# Antibody Fv design against a Flavobacterium DUF4296 protein

The target is a DUF4296 domain-containing protein from Flavobacterium. Its site is mostly helical, with some adjoining loop, and mixes charged side chains with small hydrophobic patches.

Target sequence: MKKALFVLAALMVLVSCKEDSTVKAPKKPIDRAVMIAIYYDLALLEASKYQMLSKTEYQKTTPKAFIFKKYKIDSVQFAQNNQFYAASIEDYKAMFQEVEKRLQTRSNQMDTLIKRKQEALKKKAKHKRNDKTESKAEALAQ

Starting antibody Fv: VH: QVQLVQSGAEVKKPGASVKVSCKAFGYTFRSAYIHWVRQAPGQGLEWVGWIHPKYGVTRYAQKFQGRVTMTRDTSISTAYMELSRLRSDDTAVYYCARLPPTGHWALDSWGQGTMVTVSS VL: DIQMTQSPSSVSASVGDRVTIACQASQYIDYYLNWYQQRPGKAPQLLIYKADTLESGVPSRFSGSGSGTDFTLTINSLQPEDFATYYCQQSYSSPYTFGGGTKLEIK

Structure prediction before any mutation:
Amino acid sequence: MKKALFVLAALMVLVSCKEDSTVKAPKKPIDRAVMIAIYYDLALLEASKYQMLSKTEYQKTTPKAFIFKKYKIDSVQFAQNNQFYAASIEDYKAMFQEVEKRLQTRSNQMDTLIKRKQEALKKKAKHKRNDKTESKAEALAQ
Amino acid sequence: QVQLVQSGAEVKKPGASVKVSCKAFGYTFRSAYIHWVRQAPGQGLEWVGWIHPKYGVTRYAQKFQGRVTMTRDTSISTAYMELSRLRSDDTAVYYCARLPPTGHWALDSWGQGTMVTVSS
Amino acid sequence: DIQMTQSPSSVSASVGDRVTIACQASQYIDYYLNWYQQRPGKAPQLLIYKADTLESGVPSRFSGSGSGTDFTLTINSLQPEDFATYYCQQSYSSPYTFGGGTKLEIK
């Protein structure tokens, strides 16, 4: 009983400290749709950076610096907006579910493009063989 | 049953101010943005701005910046829009509408509208 | 600001017809496009959000499509209650601008 009450009281204090989220409004708001676009671009660029580093490619900028330049924002603005949106767990989860949907859509589009490129290469190789045979026949006739 | 109930029609002279109220029912008032949209007679819809009731943060369309003030009183679940230095082309029906941050990100519930007539 | 262009500005149709209404954004807005119906003398009502998702209670004869900058609202088998004005709205970037509206009239 005493230990259970003490643990509950400690949890209430921890919750109060974490819920001291009188989350201040961002000084320069970023629209929700734009925040989702930023989260998506950050996720996509981090994946690309990992691929580039494994090929020993030269890197001078961080993904955040590149994205912040693209959206004309700074790290303080981004942090304030991220904190604002994160204050509601349900809203924040919904935003990242949209990011996941976009990443899946891109993955599906990339799979389709790979299939089309492979089919085009097969057609190109087939035409190249046909042109070579036809050109050879034309040369022999002359 | 989300419901937004607005204050009654207003007739104003040029140069005056008007304050329209929007009382919310059927949801947690602090949890969703309130947008204001106006419609001049026979015209389309024009976005005025929004307020986040929890934080009191606002954003206004540039053409209203400096003339519009959006406020709220969370104790009575009511949002307000005040438009100052009224002109005859401010004559319109002013709507409040709810934009929840989850799921929709669209104006899913609208007030009945408040007609504001500005005439000499 | 993102300009929203609706076409046509009005359309005359009969009960049972299929009608399409176009909405074009001046900039990329992904799928952050909403459609509203406004009957005469009434407040607008949400029909479709995120380009293609029907609001609860909206009949399945309504559908939306598109992404990026080009969007379409389709009404299949028009009913008498569908004669109203329709507005698109982008919710990508403030100000959250509306299209000019499309008035659907009975023929």

All structures and binding effects described here are computed, and none has been measured. The prefixes H: and L: mark the binder's heavy and light chains, and unprefixed residues belong to the target. Numbering is sequential along each chain.

At the start, H:Arg59, L:Ser94 and L:Tyr96 make polar contacts with Asp31, while CDR-H3 meets Arg32, Glu90 and Asp91. L:Tyr92 rests on Ala33 and Val34, and salt bridges join L:Asp30 to Arg102 and L:Lys50 to Glu98. Each variant is built on and compared with the current lead, the best design so far.

1. H:Tyr55 to Lys, L:Tyr31 to Leu and L:Ser94 to Asn are together predicted to be severely damaging. In the lead, H:Tyr55 lies against Val23, L:Tyr31 grazes Glu98 and Arg102, and L:Ser94 hydrogen-bonds to Asp31. The variant cannot be placed reliably on the target, so its new contacts are unknown and no single mutation can be blamed.

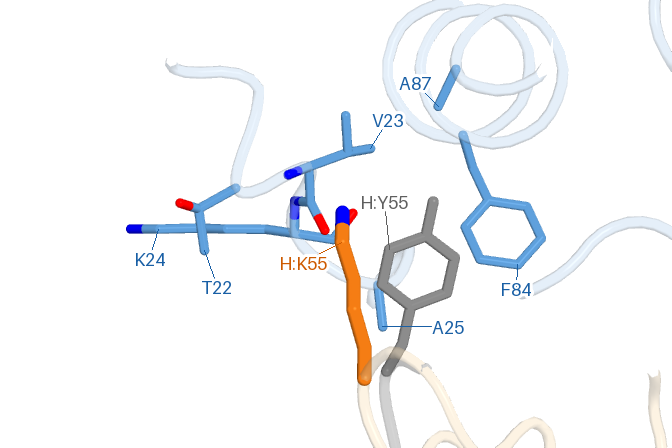
H:Tyr55 to Lys, overlaid on the lead's pose near Val23, Phe84 and Ala87, with the old side chain gray, the new one orange and target residues blue. These views use one predicted model apiece and draw its polar contacts as dashes; only those that persist from model to model count as bonds in the text.

2. L:Ser94 to His alone is expected to give a much weaker binder. The serine holds Asp31 through backbone and side-chain hydrogen bonds, and with histidine no dependable pose emerges. The ring is probably too bulky to sit so close to the carboxylate.

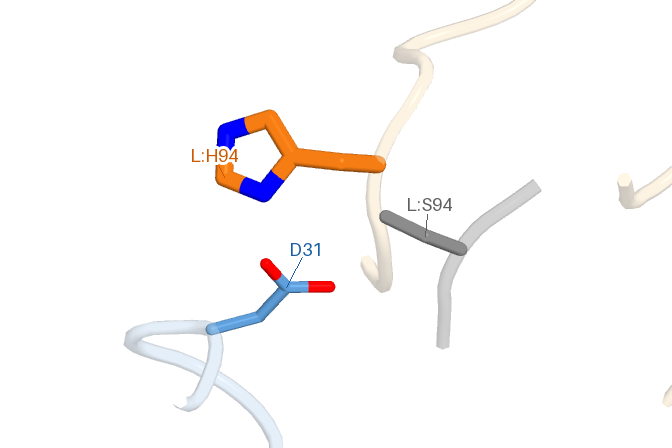
L:Ser94 to His beside Asp31.

3. With H:Thr102 to Asn, L:Tyr32 to Thr and L:Ser93 to Gly, the modelled interaction gets far weaker. Beforehand, H:Thr102 touches Glu90, L:Ser93 brushes Asp31, and L:Tyr32 covers Ala33 while hydrogen-bonding to Glu98 and Arg102. Losing that aromatic ring is a plausible cause, but the mutations come together and the resulting pose is uncertain.

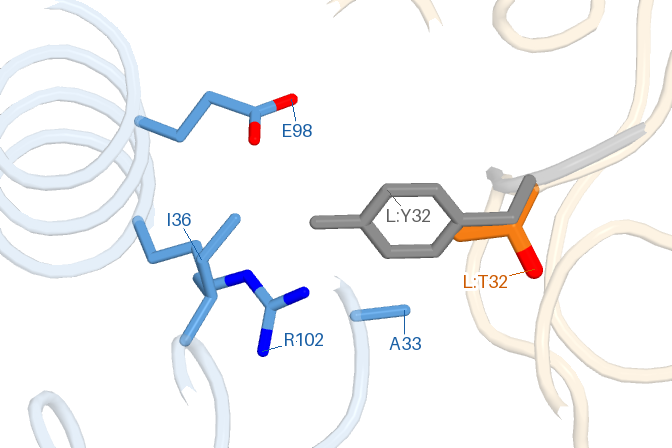
L:Tyr32 to Thr, overlaid on the lead's pose near Ala33, Ile36, Glu98 and Arg102.

4. L:Ser93 to Ile is predicted to improve binding, and this variant becomes the current lead. Where serine only skims Asp31, isoleucine settles against Val34. The gain likely comes from burying a branched hydrophobic side chain against a similar one while giving up little polar contact.

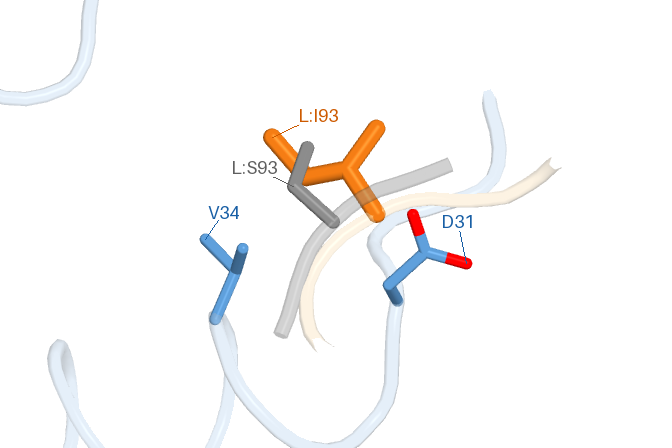
L:Ser93 to Ile with Asp31 and Val34.

5. Combining L:Tyr31 to Leu, L:Ile93 to Tyr and L:Tyr96 to Arg is predicted to impair binding greatly. In the current lead, L:Tyr31 hydrogen-bonds to Glu98 and leans on Arg102, L:Ile93 meets Val34, and L:Tyr96 hydrogen-bonds to Asp31. Arginine could in principle pair with that aspartate, but there is no trustworthy pose to show what any replacement does.

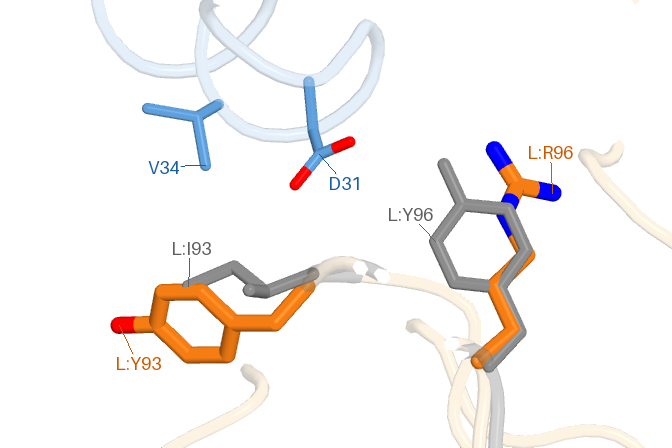
L:Ile93 to Tyr and L:Tyr96 to Arg, overlaid on the lead's pose near Asp31 and Val34.

6. H:His104 to Thr, L:Tyr32 to Phe and L:Tyr92 to Trp are predicted to be advantageous, and all are carried forward. L:Phe32 gives up the hydrogen bond to Glu98 but keeps Ala33 and reaches Ile36, while L:Trp92 extends across Ala33 and Val34 to Ala37. Neither side chain at H:104 has a lasting contact. Elsewhere, H:Trp105 gains Ile36, Ala94 and Met95, while H:Tyr55 loses its hydrogen bond to the Ser88 backbone and H:Pro101 releases Arg32 and Asp91. Broader hydrophobic burial appears to outweigh these losses, though the credit belongs to the set.

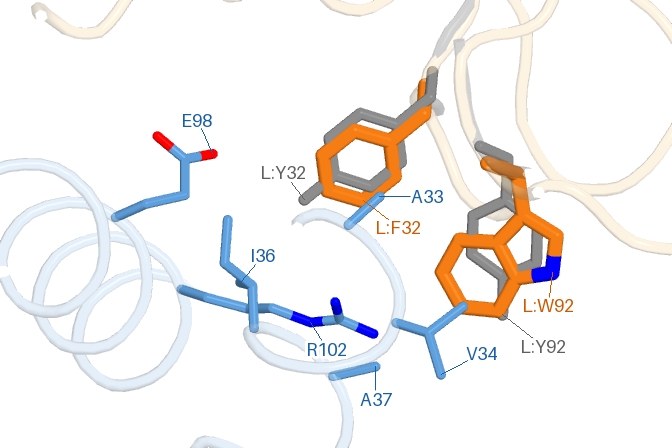
L:Tyr92 to Trp and L:Tyr32 to Phe with Ala33, Val34, Ile36, Ala37 and Glu98.

7. A variant carrying H:Lys54 to Ser, H:Val57 to Asp and H:Leu99 to Phe is expected to be a far weaker binder. The lead has H:Lys54 salt-bridged to Glu19, H:Val57 against Ala25 and Phe84, and H:Leu99 just reaching Arg32. Removing a salt bridge and putting a charge on a nonpolar patch could both hurt, although the variant's placement is too uncertain to confirm either.

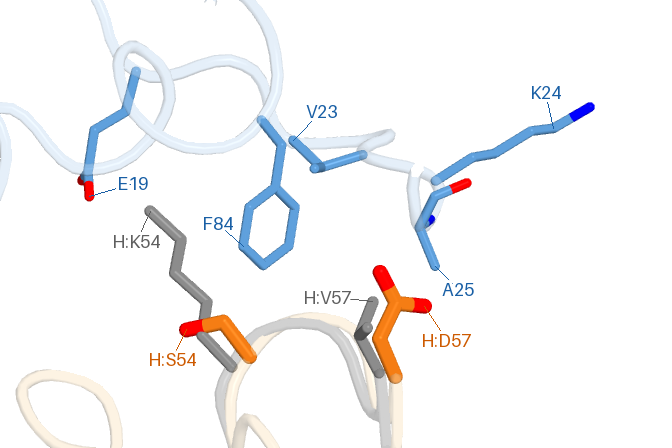
H:Val57 to Asp and H:Lys54 to Ser, overlaid on the lead's pose near Glu19, Ala25 and Phe84.

8. L:Tyr28 to Arg, L:Tyr31 to Leu and L:Ser94 to Thr are predicted to be highly damaging. L:Tyr28 has no stable partner in the lead, but L:Tyr31 engages Glu98 and Arg102, and the L:Ser94 backbone hydrogen-bonds to Asp31. The mutations at these contacting positions are the likelier causes, though no credible complex is available to inspect.

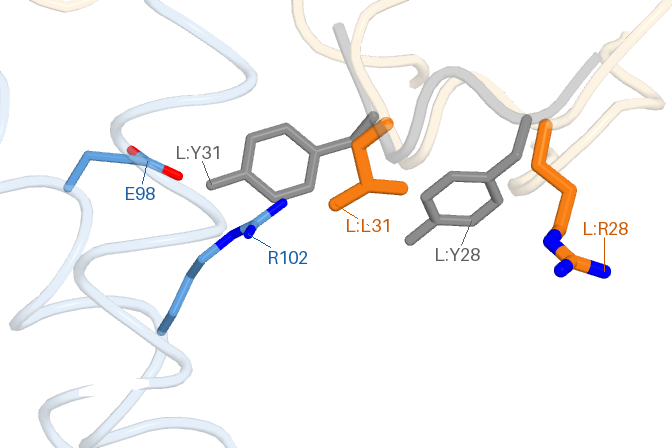
L:Tyr31 to Leu and L:Tyr28 to Arg with Glu98 and Arg102.

9. After H:His52 to Asn, H:Leu99 to Tyr and H:Gly103 to Ser, the modelled interaction gets stronger, making this the current lead. H:Tyr99 hydrogen-bonds to Arg32, which leucine hardly reaches. H:52 has no persistent contact before or after, and H:103 loses a faint one with Ala94. H:Tyr55 trades Ala87 for Asp20, and H:Pro101 returns to Asp91. The new hydrogen bond is the most visible change, but the other mutations may help by shaping the loops.

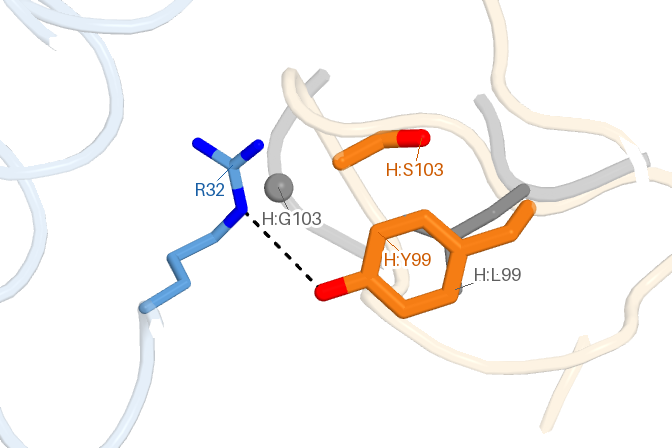
H:Leu99 to Tyr and H:Gly103 to Ser with Arg32.

10. H:Lys54 to Tyr, H:Pro101 to Phe and H:Thr104 to Gly are predicted to impair binding sharply. H:Tyr54 loses the lysine's contact with Asp20, H:Phe101 keeps Asp91 and adds a backbone hydrogen bond to Arg32, and H:104 still lacks a steady partner. The pose shifts, parting H:Tyr55 from Asp20, H:Val57 from Ala25 and H:Trp105 from Met95. Removing a proline while adding a glycine may leave CDR-H3 too flexible.

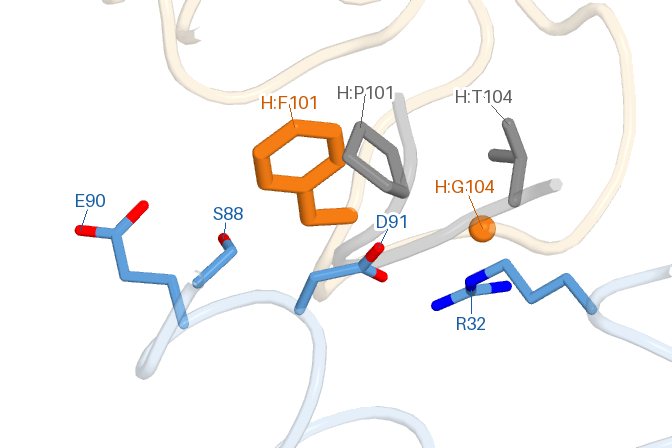
H:Pro101 to Phe and H:Thr104 to Gly with Arg32, Ser88, Glu90 and Asp91.

11. L:Tyr31 to Gln by itself is expected to make a much weaker binder. Tyrosine hydrogen-bonds to Glu98 and lies against both it and Arg102, whereas glutamine only grazes Arg102. H:Tyr55 also loses Asp20. A flexible polar chain apparently cannot replace the broad ring and its hydroxyl, which suggests that losing this tyrosine also contributes to variants 1, 5 and 8.

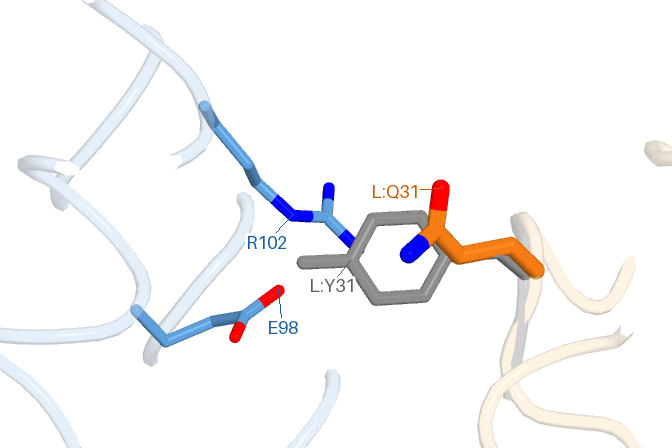
L:Tyr31 to Gln beside Glu98 and Arg102.

12. With H:Ala32 to Ser, L:Trp92 to Tyr and L:Ile93 to Ser, the modelled interaction gets much weaker. L:Tyr92 keeps Val34 but loses Ala33 and Ala37, and L:Ser93 exchanges Val34 for a marginal touch on Asp31. Packing also lapses between L:Tyr31 and Glu98 and between L:Phe32 and Ile36. Since H:32 has no consistent contact in either form, reduced hydrophobic coverage by the light chain is the likely explanation.

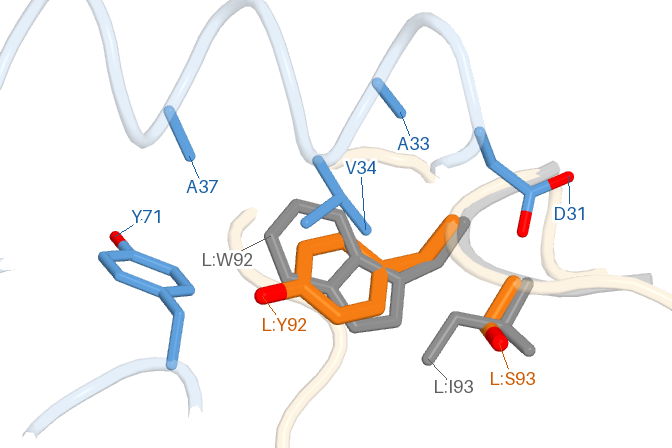
L:Trp92 to Tyr and L:Ile93 to Ser with Asp31, Ala33, Val34 and Ala37.

13. H:Tyr33 to Phe, H:Tyr55 to Phe and H:Pro101 to Gly are predicted to be very damaging. In the lead, H:Tyr33 hydrogen-bonds to Arg32, H:Tyr55 bonds to the Ser88 backbone while touching Asp20, Val23 and Phe84, and H:Pro101 rests on Asp91. The missing hydroxyls or a looser loop could be responsible, and the variant's ill-defined pose leaves the question open.

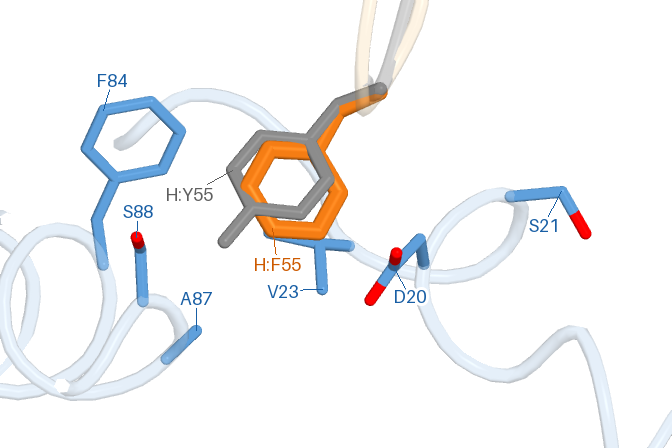
H:Tyr55 to Phe, overlaid on the lead's pose near Asp20, Val23, Phe84 and Ser88.

14. H:Tyr99 to Leu is predicted to be tolerated, with little net change, and the lead keeps tyrosine. The hydrogen bond to Arg32 fades to a slight touch, and H:Pro101 leaves Asp91. That bond therefore seems dispensable, so the gain in variant 9 may owe more to H:Asn52 or H:Ser103, in a way their contacts do not explain.

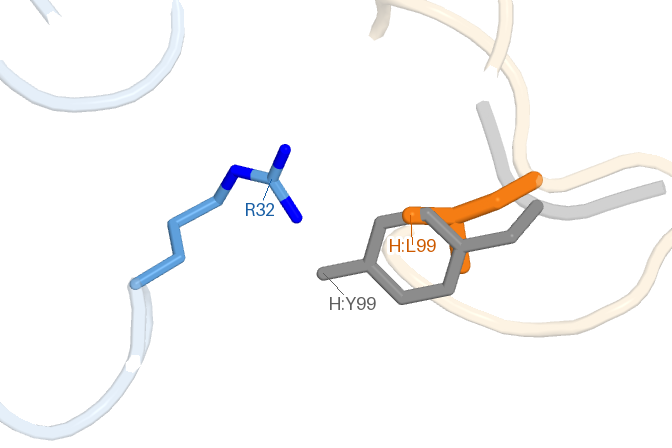
H:Tyr99 to Leu beside Arg32.

15. L:Ser91 to Gly leaves the modelled interaction essentially unchanged and is not adopted. Both residues only skim Ala33, so the serine side chain probably contributes little. L:Ile93 moves from Val34 to Asp31, H:Tyr55 loses Asp20 and H:Pro101 loses Asp91, without evident net cost.

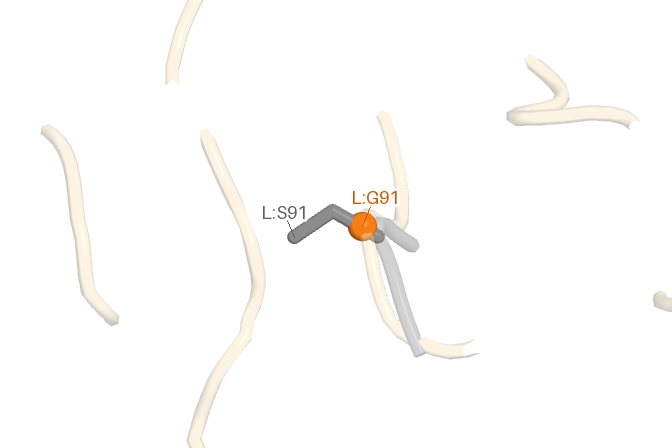
Close-up of L:Ser91 to Gly.

16. L:Tyr96 to Phe is predicted to be about neutral, so the current lead stands. The ring stays against Asp31 although its hydrogen bond disappears. The hydroxyl may be redundant because H:Arg59 and L:Ser94 already give that aspartate polar partners.

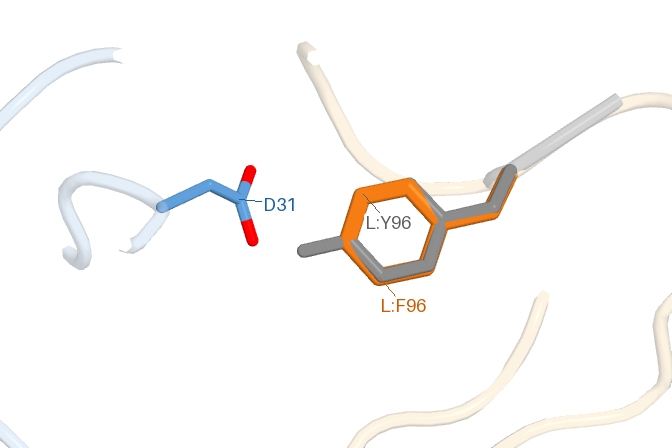
L:Tyr96 to Phe beside Asp31.

The best design overall is variant 9, which is expected to be a far stronger binder than the start. It carries H:His52 to Asn, H:Leu99 to Tyr, H:Gly103 to Ser, H:His104 to Thr, L:Tyr32 to Phe, L:Tyr92 to Trp and L:Ser93 to Ile.

Final sequence: VH: QVQLVQSGAEVKKPGASVKVSCKAFGYTFRSAYIHWVRQAPGQGLEWVGWINPKYGVTRYAQKFQGRVTMTRDTSISTAYMELSRLRSDDTAVYYCARYPPTSTWALDSWGQGTMVTVSS VL: DIQMTQSPSSVSASVGDRVTIACQASQYIDYFLNWYQQRPGKAPQLLIYKADTLESGVPSRFSGSGSGTDFTLTINSLQPEDFATYYCQQSWISPYTFGGGTKLEIK

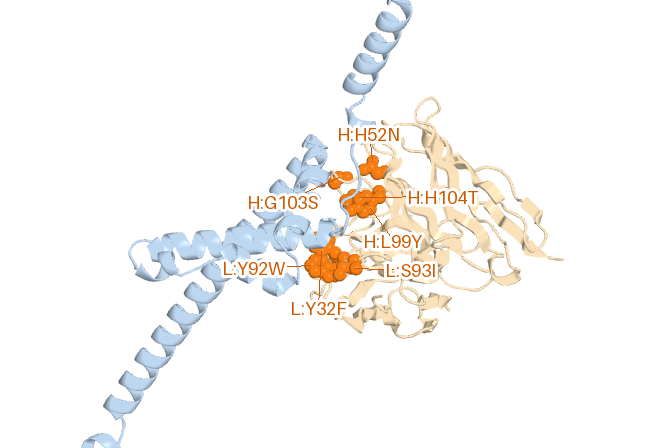
The whole final complex, with the target pale blue, the binder pale orange and side chains that differ from the start as orange spheres.

Against this target, the predictions favor generous hydrophobic coverage of Ala33, Val34, Ile36 and Ala37: phenylalanine at L:32, tryptophan at L:92 and isoleucine at L:93, with H:Trp105 reaching across to Ala94 and Met95. Single mutations support keeping tyrosine at L:31, against Glu98 and Arg102, and a small serine at L:94, beside Asp31. The modelled salt bridges from H:Arg59, L:Asp30 and L:Lys50 are present in both the starting and final designs, but their importance is untested.

On the less direct evidence of combined mutations, the predictions also favor tyrosines at H:33 and H:55, lysine at H:54, a nonpolar residue at H:57 and proline at H:101. There is room for leucine at H:99, glycine at L:91 or phenylalanine at L:96. The changes they disfavor are enlarging L:Ser94, removing the ring at L:31 and, more tentatively, shrinking the light chain's hydrophobic cover, placing a charge against Ala25 and Phe84, or loosening CDR-H3.